# Reading a nanobody interface on BamD

A glutamate on one helix of BamD lay at the centre of this site, its acidic side chain flanked by a tyrosine and, a turn away, a leucine. The target was the outer membrane protein assembly factor BamD from Cytophagales, possibly only one domain of it, and the binder was a 126-residue nanobody.

Target sequence: MMALFISSCSNFKKIEKNEDWRVKYEAALNYYNKKDYYRAAILFEQIRPIVRGLPEGEKVEFYLAYCQYNERTYLLASNQFRVL

Starting nanobody: QVQLVESGGGLVQAGDSLRLSCAASGRTFSGYAMGWFRQALGKEREFVAVITYVFKNTYYTDSVKGRFTISRDNAKNTVYLQMNSLKPEDTAVYYCARLGPPVTSDDVRASDVDYWGQGTQVTVSS

Here is the predicted structure of the unmutated complex.
């Protein structure tokens, strides 16, 4: 017999509203490592203007480009199966 | 597969210190917050401490603040818990844990854990 539990430890909407770019960076990297490139990209885009000129700015650009590449590659592969 | 292997538990006296270690195998350490939970006899597992991956932000349950310090060595895939000024109330099985979701506060629950270690017993006698 299992009770339904609702976790509130992390919530993407709550993280999006967080004003600390470091919190967003940590979360974006977590999403990135789980291959959730959609959520990762949203957070990296939000912090991009904040980290411009910081060492993290170059890393954010790399991660964001890779997120966009992976989403494009997925869409291309998915489209190939649909054409049939 | 992820394996988390704790070490460093034991029997000590009140006021003593212990250092727990947790070694992670595989490629699951990078980009994840890591933490420690504990379970005393007859109680639920409770959050003790957590540390984030990049900036190593730390959060603690109130009862251990100022006494316990969590740290991590990302190159060695290892997490540590330095436990100072131990009290009999700290007696529990201590579990290393990998947190699935991002961690942003001390509101960390056992349901957030995606991998548990085997546990190590810490016993603090008065």
């Amino acid at each position: 017999m299992m009770a339904l539990f609702i976790s509130s430890c992390s919530n993407f909407k709550k993280i999006e509203k967080n004003e600390d770019w470091r919190v967003k960076y940590e979360a974006a990297l977590n999403y990135y490592n789980k291959k959730d490139y959609y959520r990762a990209a949203i957070l990296f885009e939000q912090i991009r203007p904040i980290v411009r000129g910081l060492p993290e700015g170059e890393k954010v650009e790399f991660y964001l480009a890779y997120c966009q590449y992976n989403e494009r590659t997925y869409l291309l592969a998915s489209n190939q199966f649909r054409v049939l | 597969q992820v394996q988390l292997v704790e070490s460093g538990g034991g029997l000590v006296q009140a006021g003593d210190s212990l250092r727990l270690s947790c070694a992670a195998s595989g490629r699951t350490f990078s980009g994840y917050a890591m933490g420690w939970f504990r379970q005393a006899l007859g109680k639920e597992r409770e959050f003790v401490a957590v540390i984030t991956y990049v900036f190593k932000n730390t959060y603690y349950t109130d009862s251990v603040k100022g006494r316990f310090t969590i740290s991590r060595d990302n190159a060695k895939n290892t997490v540590y818990l330095q436990m100072n000024s131990l009290k009999p109330e700290d007696t529990a099985v201590y579990y290393c844990a990998r947190l699935g979701p991002p961690v942003t506060s001390d509101d960390v629950r056992a349901s957030d854990v995606d991998y548990w270690g085997q546990g190590t017993q810490v016993t603090v006698s008065s």

Residues are numbered sequentially along each chain, not by an antibody scheme. Nothing was measured in a laboratory: every structure and outcome was computed.

In the starting model, the binder's CDR2 loop gathered around that glutamate, Glu26. CDR1 met the target's Asn33 and Lys34, while CDR3 stretched from Lys34 and Asn30 across to Ile15 and Val23. Each candidate was made from, and compared with, the best design so far, called the incumbent.

## 1. S30P/T104I

Relative to the starting design, S30P/T104I made the predicted interaction stronger, and this candidate became the incumbent. In CDR3, Ile104 kept threonine's contact with the target's Val23 and added Ile15, plausibly because a nonpolar side chain suits that greasy pair. In CDR1, Pro30 preserved the backbone hydrogen bond to the target's Asn33, and neighbouring Gly31 gained one to Asn30. Neither mutation could be credited separately.

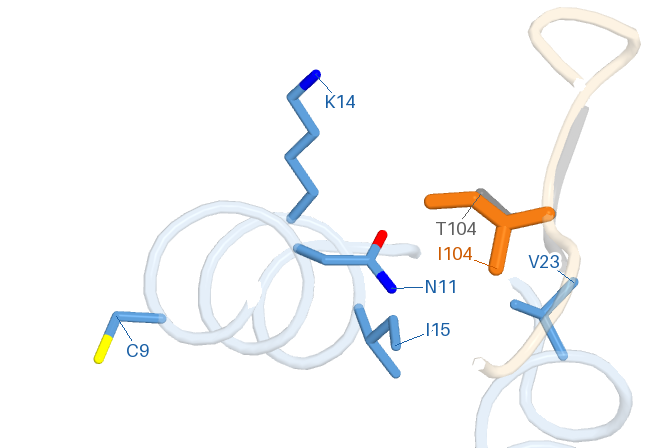
T104I near target Lys14, Ile15 and Val23, with the old side chain gray, the new one orange and target residues blue. Only one of the repeated predictions is pictured each time, with dashes for its possible hydrogen bonds; a bond that most other predictions lack is treated as absent in the text.

## 2. I104M

Taken alone, I104M was predicted to bind far less tightly than the incumbent. Met104 left the target's Ile15 and Val23 and turned up against Leu29, suggesting a shifted binding arrangement. Hydrophobicity was apparently not enough, and isoleucine's compact, branched shape may have mattered.

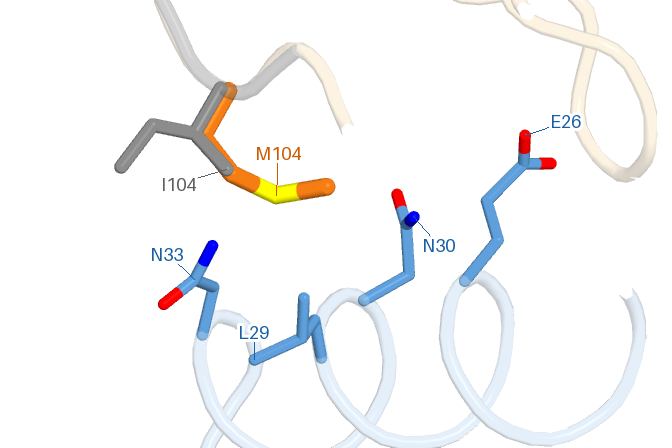
I104M near target Glu26, Leu29 and Asn30, with the old binder laid onto the new pose.

## 3. F55M

Next came F55M, a much looser binder in the prediction. In CDR2, Phe55 had rested against the target's Trp21, Arg22, Tyr25 and Glu26, whereas the methionine variant could not be placed reliably. A flexible chain probably made a poor substitute for a flat ring among these large side chains.

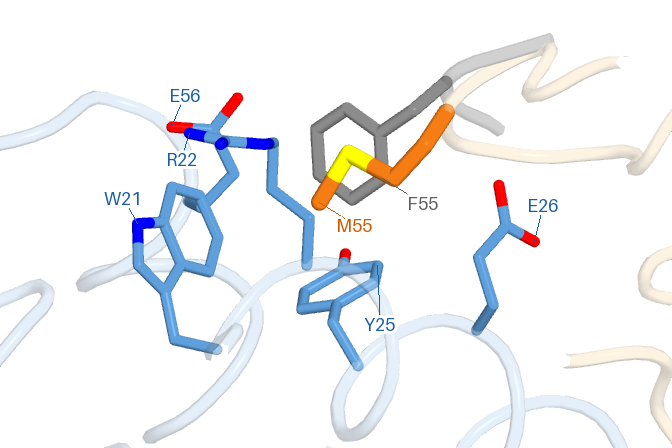
F55M laid onto the earlier design's pose, near target Trp21, Arg22, Tyr25 and Glu26.

## 4. F55T

Against the incumbent, F55T weakened the predicted interaction. Thr55 kept the contact with the target's Arg22 and the backbone hydrogen bond to Glu26, and added another bond to that glutamate. However, it lost Trp21 and Tyr25, and the binder's Ile104 slipped off Val23. The extra bond seemingly could not repay the lost aromatic packing.

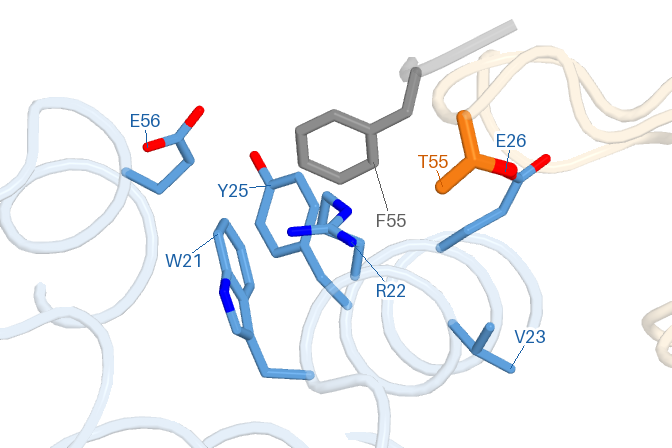
F55T beside target Trp21, Arg22, Tyr25 and Glu26.

## 5. I104T/V108I

The I104T/V108I variant was expected to bind less tightly than the incumbent. Thr104 still touched the target's Ile15 and Val23, and binder position 108 made no lasting contact before or after. The contacts therefore did not explain the loss, though threonine offers less nonpolar surface.

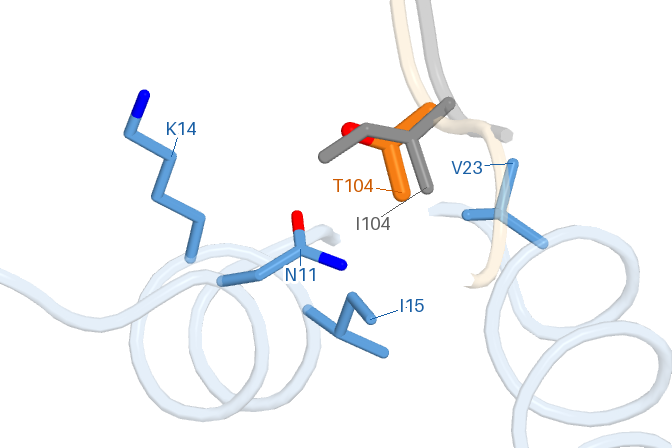
I104T beside target Lys14, Ile15 and Val23.

## 6. G31L/Y53W

With G31L/Y53W, the result was a far looser predicted binder, lacking any dependable placement. The binder's Gly31 had hydrogen-bonded through its backbone to the target's Asn30, while Tyr53 had leaned on Leu29 and made a backbone bond to Glu26. Either larger side chain could have crowded the helix.

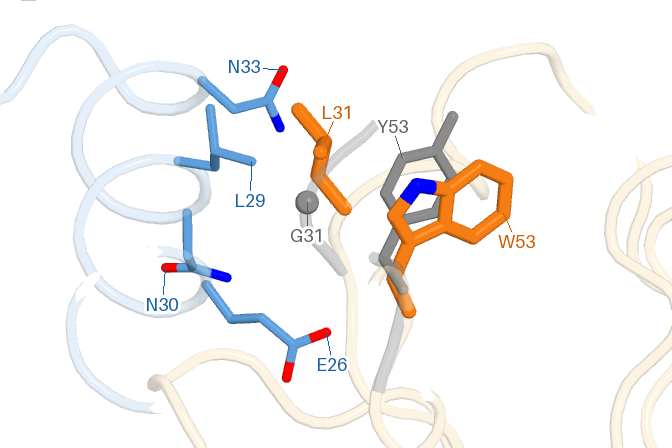
G31L/Y53W near target Glu26, Leu29, Asn30 and Asn33.

## 7. Y32L

Compared with the incumbent, Y32L made the modelled interaction weaker. The binder's Tyr32 had lain against the target's Lys34. Leu32 touched Asn30 instead, and the binder's Gly31 lost its backbone bond to that asparagine. An aromatic face may have supported lysine's long chain better than the shorter leucine could.

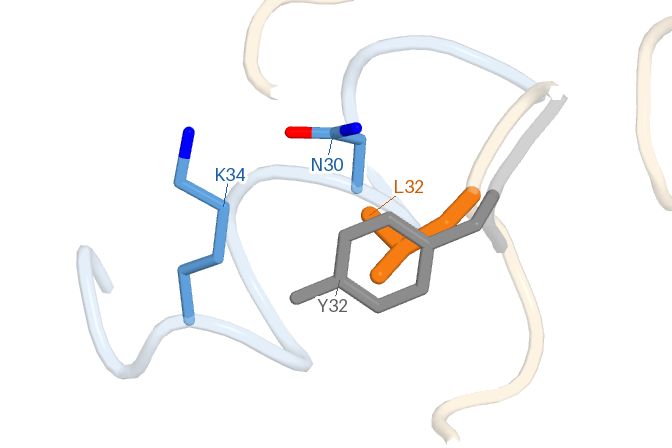
Y32L beside target Asn30 and Lys34.

## 8. V54P

On its own, V54P was predicted to bind more tightly, and it became the incumbent. In CDR2, Pro54 retained valine's contacts with the target's Tyr25 and Glu26 and also reached Leu29. The backbone bond to Glu26 disappeared, consistent with proline's lack of an amide hydrogen, as did those from the binder's Pro30 and Gly31. A snug nonpolar fit, perhaps with a stiffer loop, apparently outweighed these losses.

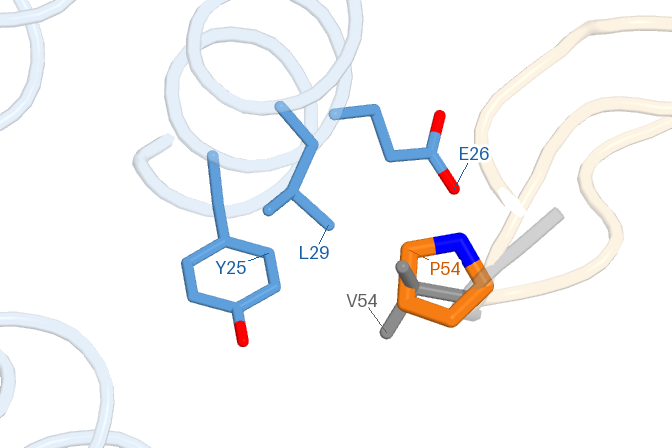
V54P beside target Tyr25, Glu26 and Leu29.

## 9. L99Y

The next candidate, L99Y, was a far looser binder by prediction. In CDR3, Leu99 had only grazed the target's Asn30, yet the tyrosine variant found no trustworthy arrangement. So faint a contact did not explain this; the larger ring may have disturbed the loop itself.

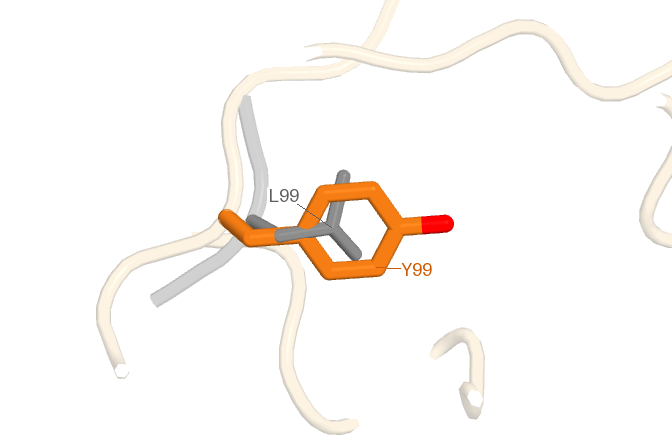
L99Y laid onto the earlier design's pose, with no target residue close enough to draw.

## 10. P54N

Relative to the incumbent, P54N made the predicted interaction much weaker. Asn54 touched the target's Tyr25 and restored the backbone bond to Glu26, and the binder's Pro30 and Gly31 regained theirs. Although the binder's Thr52 now rested on Glu26, position 54 lost its packing against Glu26 and Leu29, Tyr53 left Leu29, and Tyr32 left Asn33. Here, nonpolar fit seemed worth more than hydrogen bonds.

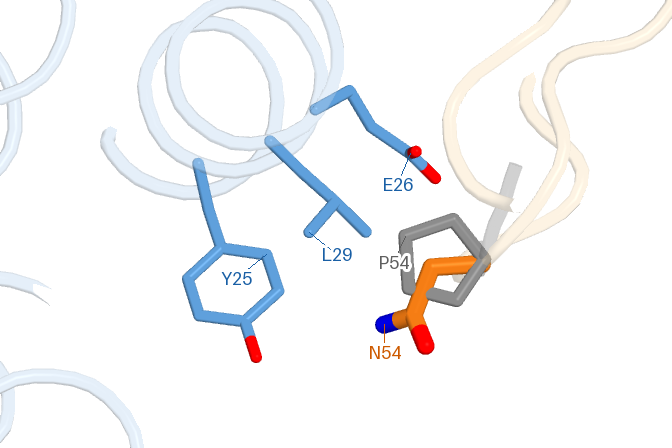
P54N beside target Tyr25, Glu26 and Leu29.

## 11. Y53W/I104L

Taken together, Y53W/I104L gave a variant expected to bind less tightly. Trp53 stayed against the target's Leu29, and the binder's Pro30 recovered its bond to Asn33, but Leu104 held Ile15 without Val23. That loss fitted a preference for isoleucine's shape, although the tryptophan could also have contributed.

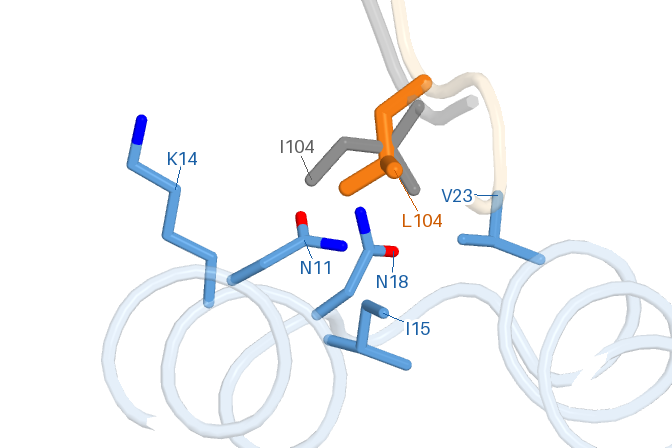
I104L near target Lys14, Ile15 and Val23.

## 12. P54G/G100L

For P54G/G100L, the prediction was much looser binding, with no reliable complex. Glycine removed the ring that had met the target's Tyr25, Glu26 and Leu29. Leucine added bulk where the binder's Gly100 had made backbone hydrogen bonds to Asn30 and Lys34. Either change could have been responsible.

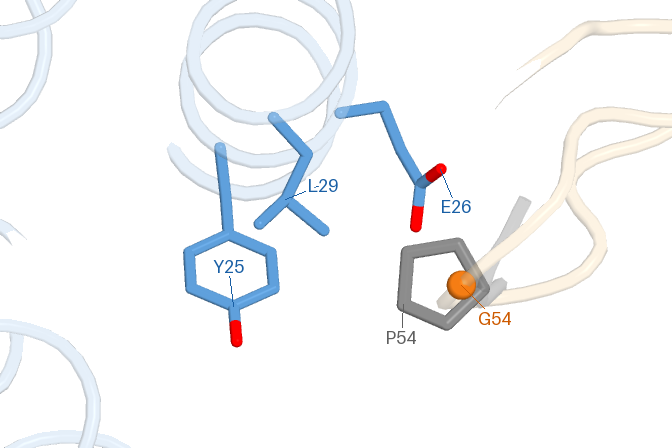
P54G near target Tyr25, Glu26 and Leu29.

## 13. N57E/P101F

Against the incumbent, N57E/P101F greatly weakened the computed interaction and left the binder's position uncertain. The binder's Asn57 had only brushed the target's Glu26, and Pro101 had skimmed Asn30 and Lys34. Repulsion between glutamates or a reshaped CDR3 were both plausible, but the paired mutations could not separate them.

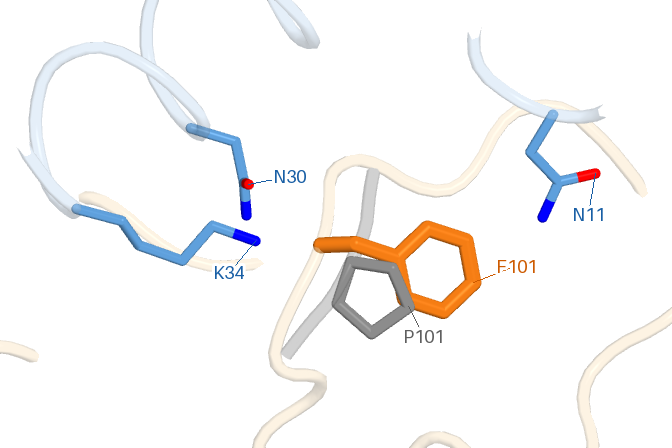
P101F laid onto the earlier design's pose, near target Asn11, Asn30 and Lys34.

## 14. P54R

By itself, P54R was predicted to bind far less tightly, and no credible placement emerged. Arginine might seem a natural partner for the target's Glu26, but its long, charged chain probably could not fit where proline had nestled between Tyr25 and Leu29.

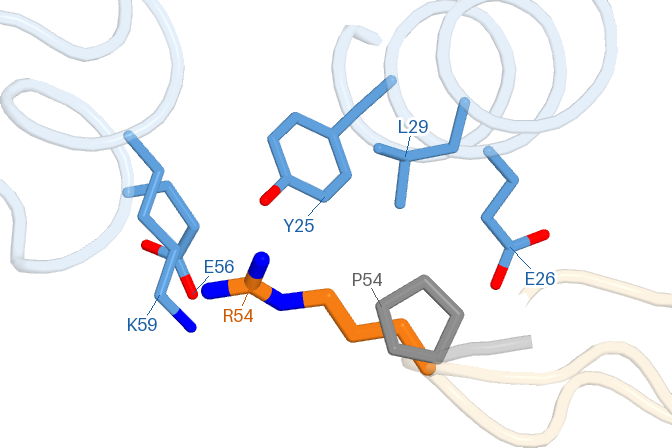
P54R laid onto the earlier design's pose, near target Tyr25, Glu26 and Leu29.

## 15. Y53I/N57D

The pair Y53I/N57D produced a much looser predicted binder with no settled orientation. Isoleucine removed the ring resting on the target's Leu29, while aspartate put negative charge near Glu26. Both were plausible liabilities, and neither was isolated.

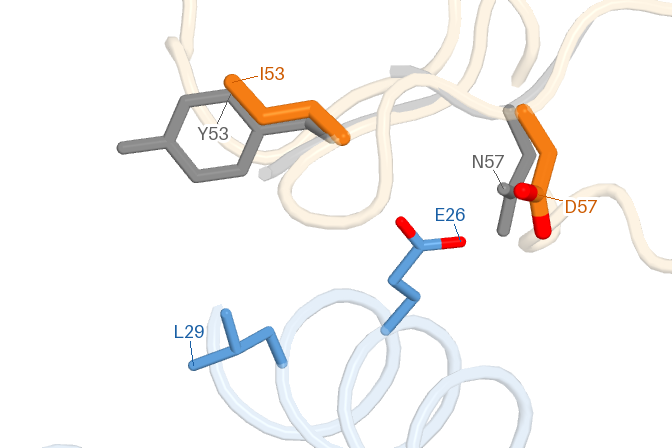
Y53I/N57D laid onto the earlier design's pose, near target Glu26 and Leu29.

## 16. P54T

Compared with the incumbent, P54T made the modelled interaction far weaker. Thr54 touched the target's Tyr25 and hydrogen-bonded to Glu26 through both backbone and side chain, and the binder's Pro30 and Gly31 regained their bonds. However, position 54 no longer packed against Glu26 or Leu29, and the binder's Tyr32 lost Asn33. As with asparagine, polar contacts appeared a poor trade for proline's fit.

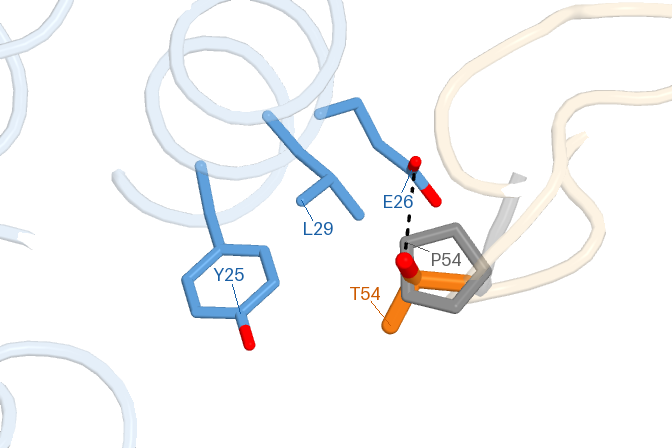
P54T beside target Tyr25, Glu26 and Leu29.

## 17. N57Y

Taken alone, N57Y was predicted to bind more tightly, and it became the incumbent. Where asparagine had hardly reached the target's Glu26, Tyr57 lay against Arg22 and Val23 and hydrogen-bonded to Asp20 in a target loop. The binder's Pro30 also regained its bond to Asn33. Tyrosine probably suited this mixed surface by offering both a ring for packing and a hydroxyl for the acid.

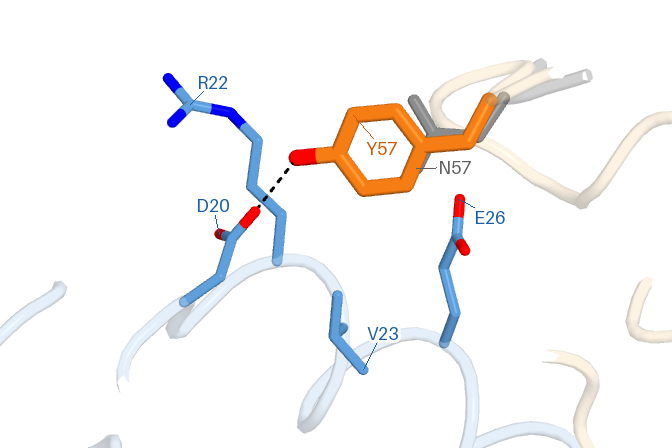
N57Y beside target Asp20, Arg22, Val23 and Glu26.

## 18. P30S/Y57E

With P30S/Y57E, the model gave a far looser binder that it could not position with confidence. Serine at binder position 30 had bonded to the target's Asn33 in the starting design, so suspicion fell more on Glu57, which removed the ring and brought negative charge near Asp20 and Glu26. The pairing left this unproven.

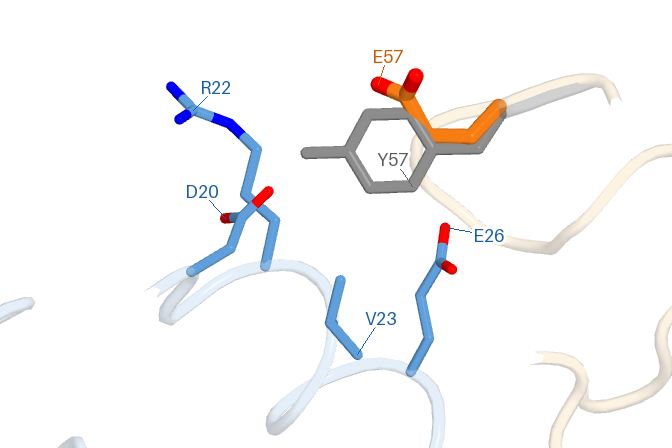
Y57E laid onto the earlier design's pose, near target Asp20, Arg22, Val23 and Glu26.

## 19. Y53R/G100Q

Relative to the incumbent, Y53R/G100Q made the predicted interaction much weaker, with no convincing complex. Arginine replaced the tyrosine against the target's hydrophobic Leu29, and glutamine added a side chain where the binder's backbone had approached Asn30 and Lys34. Either could have spoiled the fit.

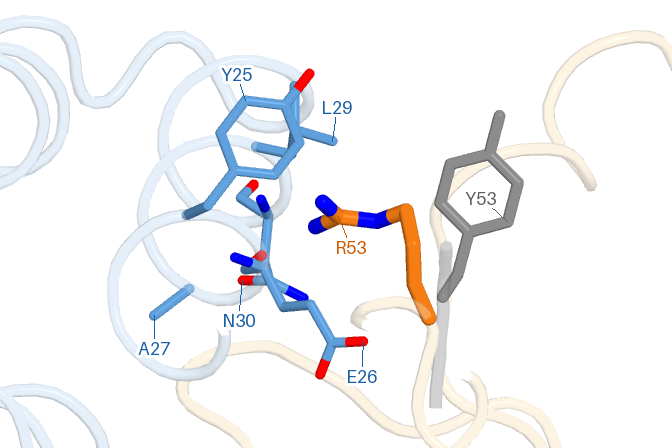
Y53R laid onto the earlier design's pose, near target Tyr25, Glu26, Leu29 and Asn30.

## What this target wants from a binder

The best design was candidate 17, carrying S30P/V54P/N57Y/T104I. Its interface was modelled with confidence, and it was predicted to bind far more tightly than the starting nanobody.

Final nanobody: QVQLVESGGGLVQAGDSLRLSCAASGRTFPGYAMGWFRQALGKEREFVAVITYPFKYTYYTDSVKGRFTISRDNAKNTVYLQMNSLKPEDTAVYYCARLGPPVISDDVRASDVDYWGQGTQVTVSS

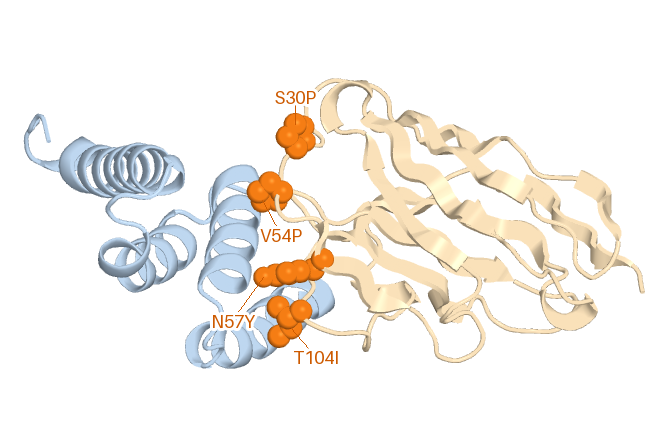
The whole final complex, with the target pale blue, the binder pale orange and side chains that differ from the start as orange spheres.

In CDR2, the predictions favored close packing around the target's Glu26, with the binder's Thr52 and the backbone of Phe55 supplying hydrogen bonds to it. They favored compact, nonpolar proline at 54 against Tyr25 and Leu29, phenylalanine at 55 against Trp21, Arg22 and Tyr25, and tyrosine at 57 spanning Asp20, Arg22 and Val23. The binder's Tyr53 stayed on Leu29, though it was never changed alone.

In CDR3, they favored branched, hydrophobic isoleucine at 104 against the target's Ile15 and Val23. The best design also kept Leu99, Gly100 with its backbone bonds to Asn30 and Lys34, and the unmutated Pro102 against Ile15, Ala27, Asn30 and Tyr31. In CDR1, aromatic Tyr32 was preferred beside the target's Lys34.

The predictions disfavored polar or charged side chains at binder position 54, losing the ring at 32 or 55, methionine at 104 and tyrosine at 99. Acids at 57 and side chains replacing Gly31 or Gly100 also fared badly, though only in paired mutations. Above all, they did not favor gaining hydrogen bonds at the expense of close packing.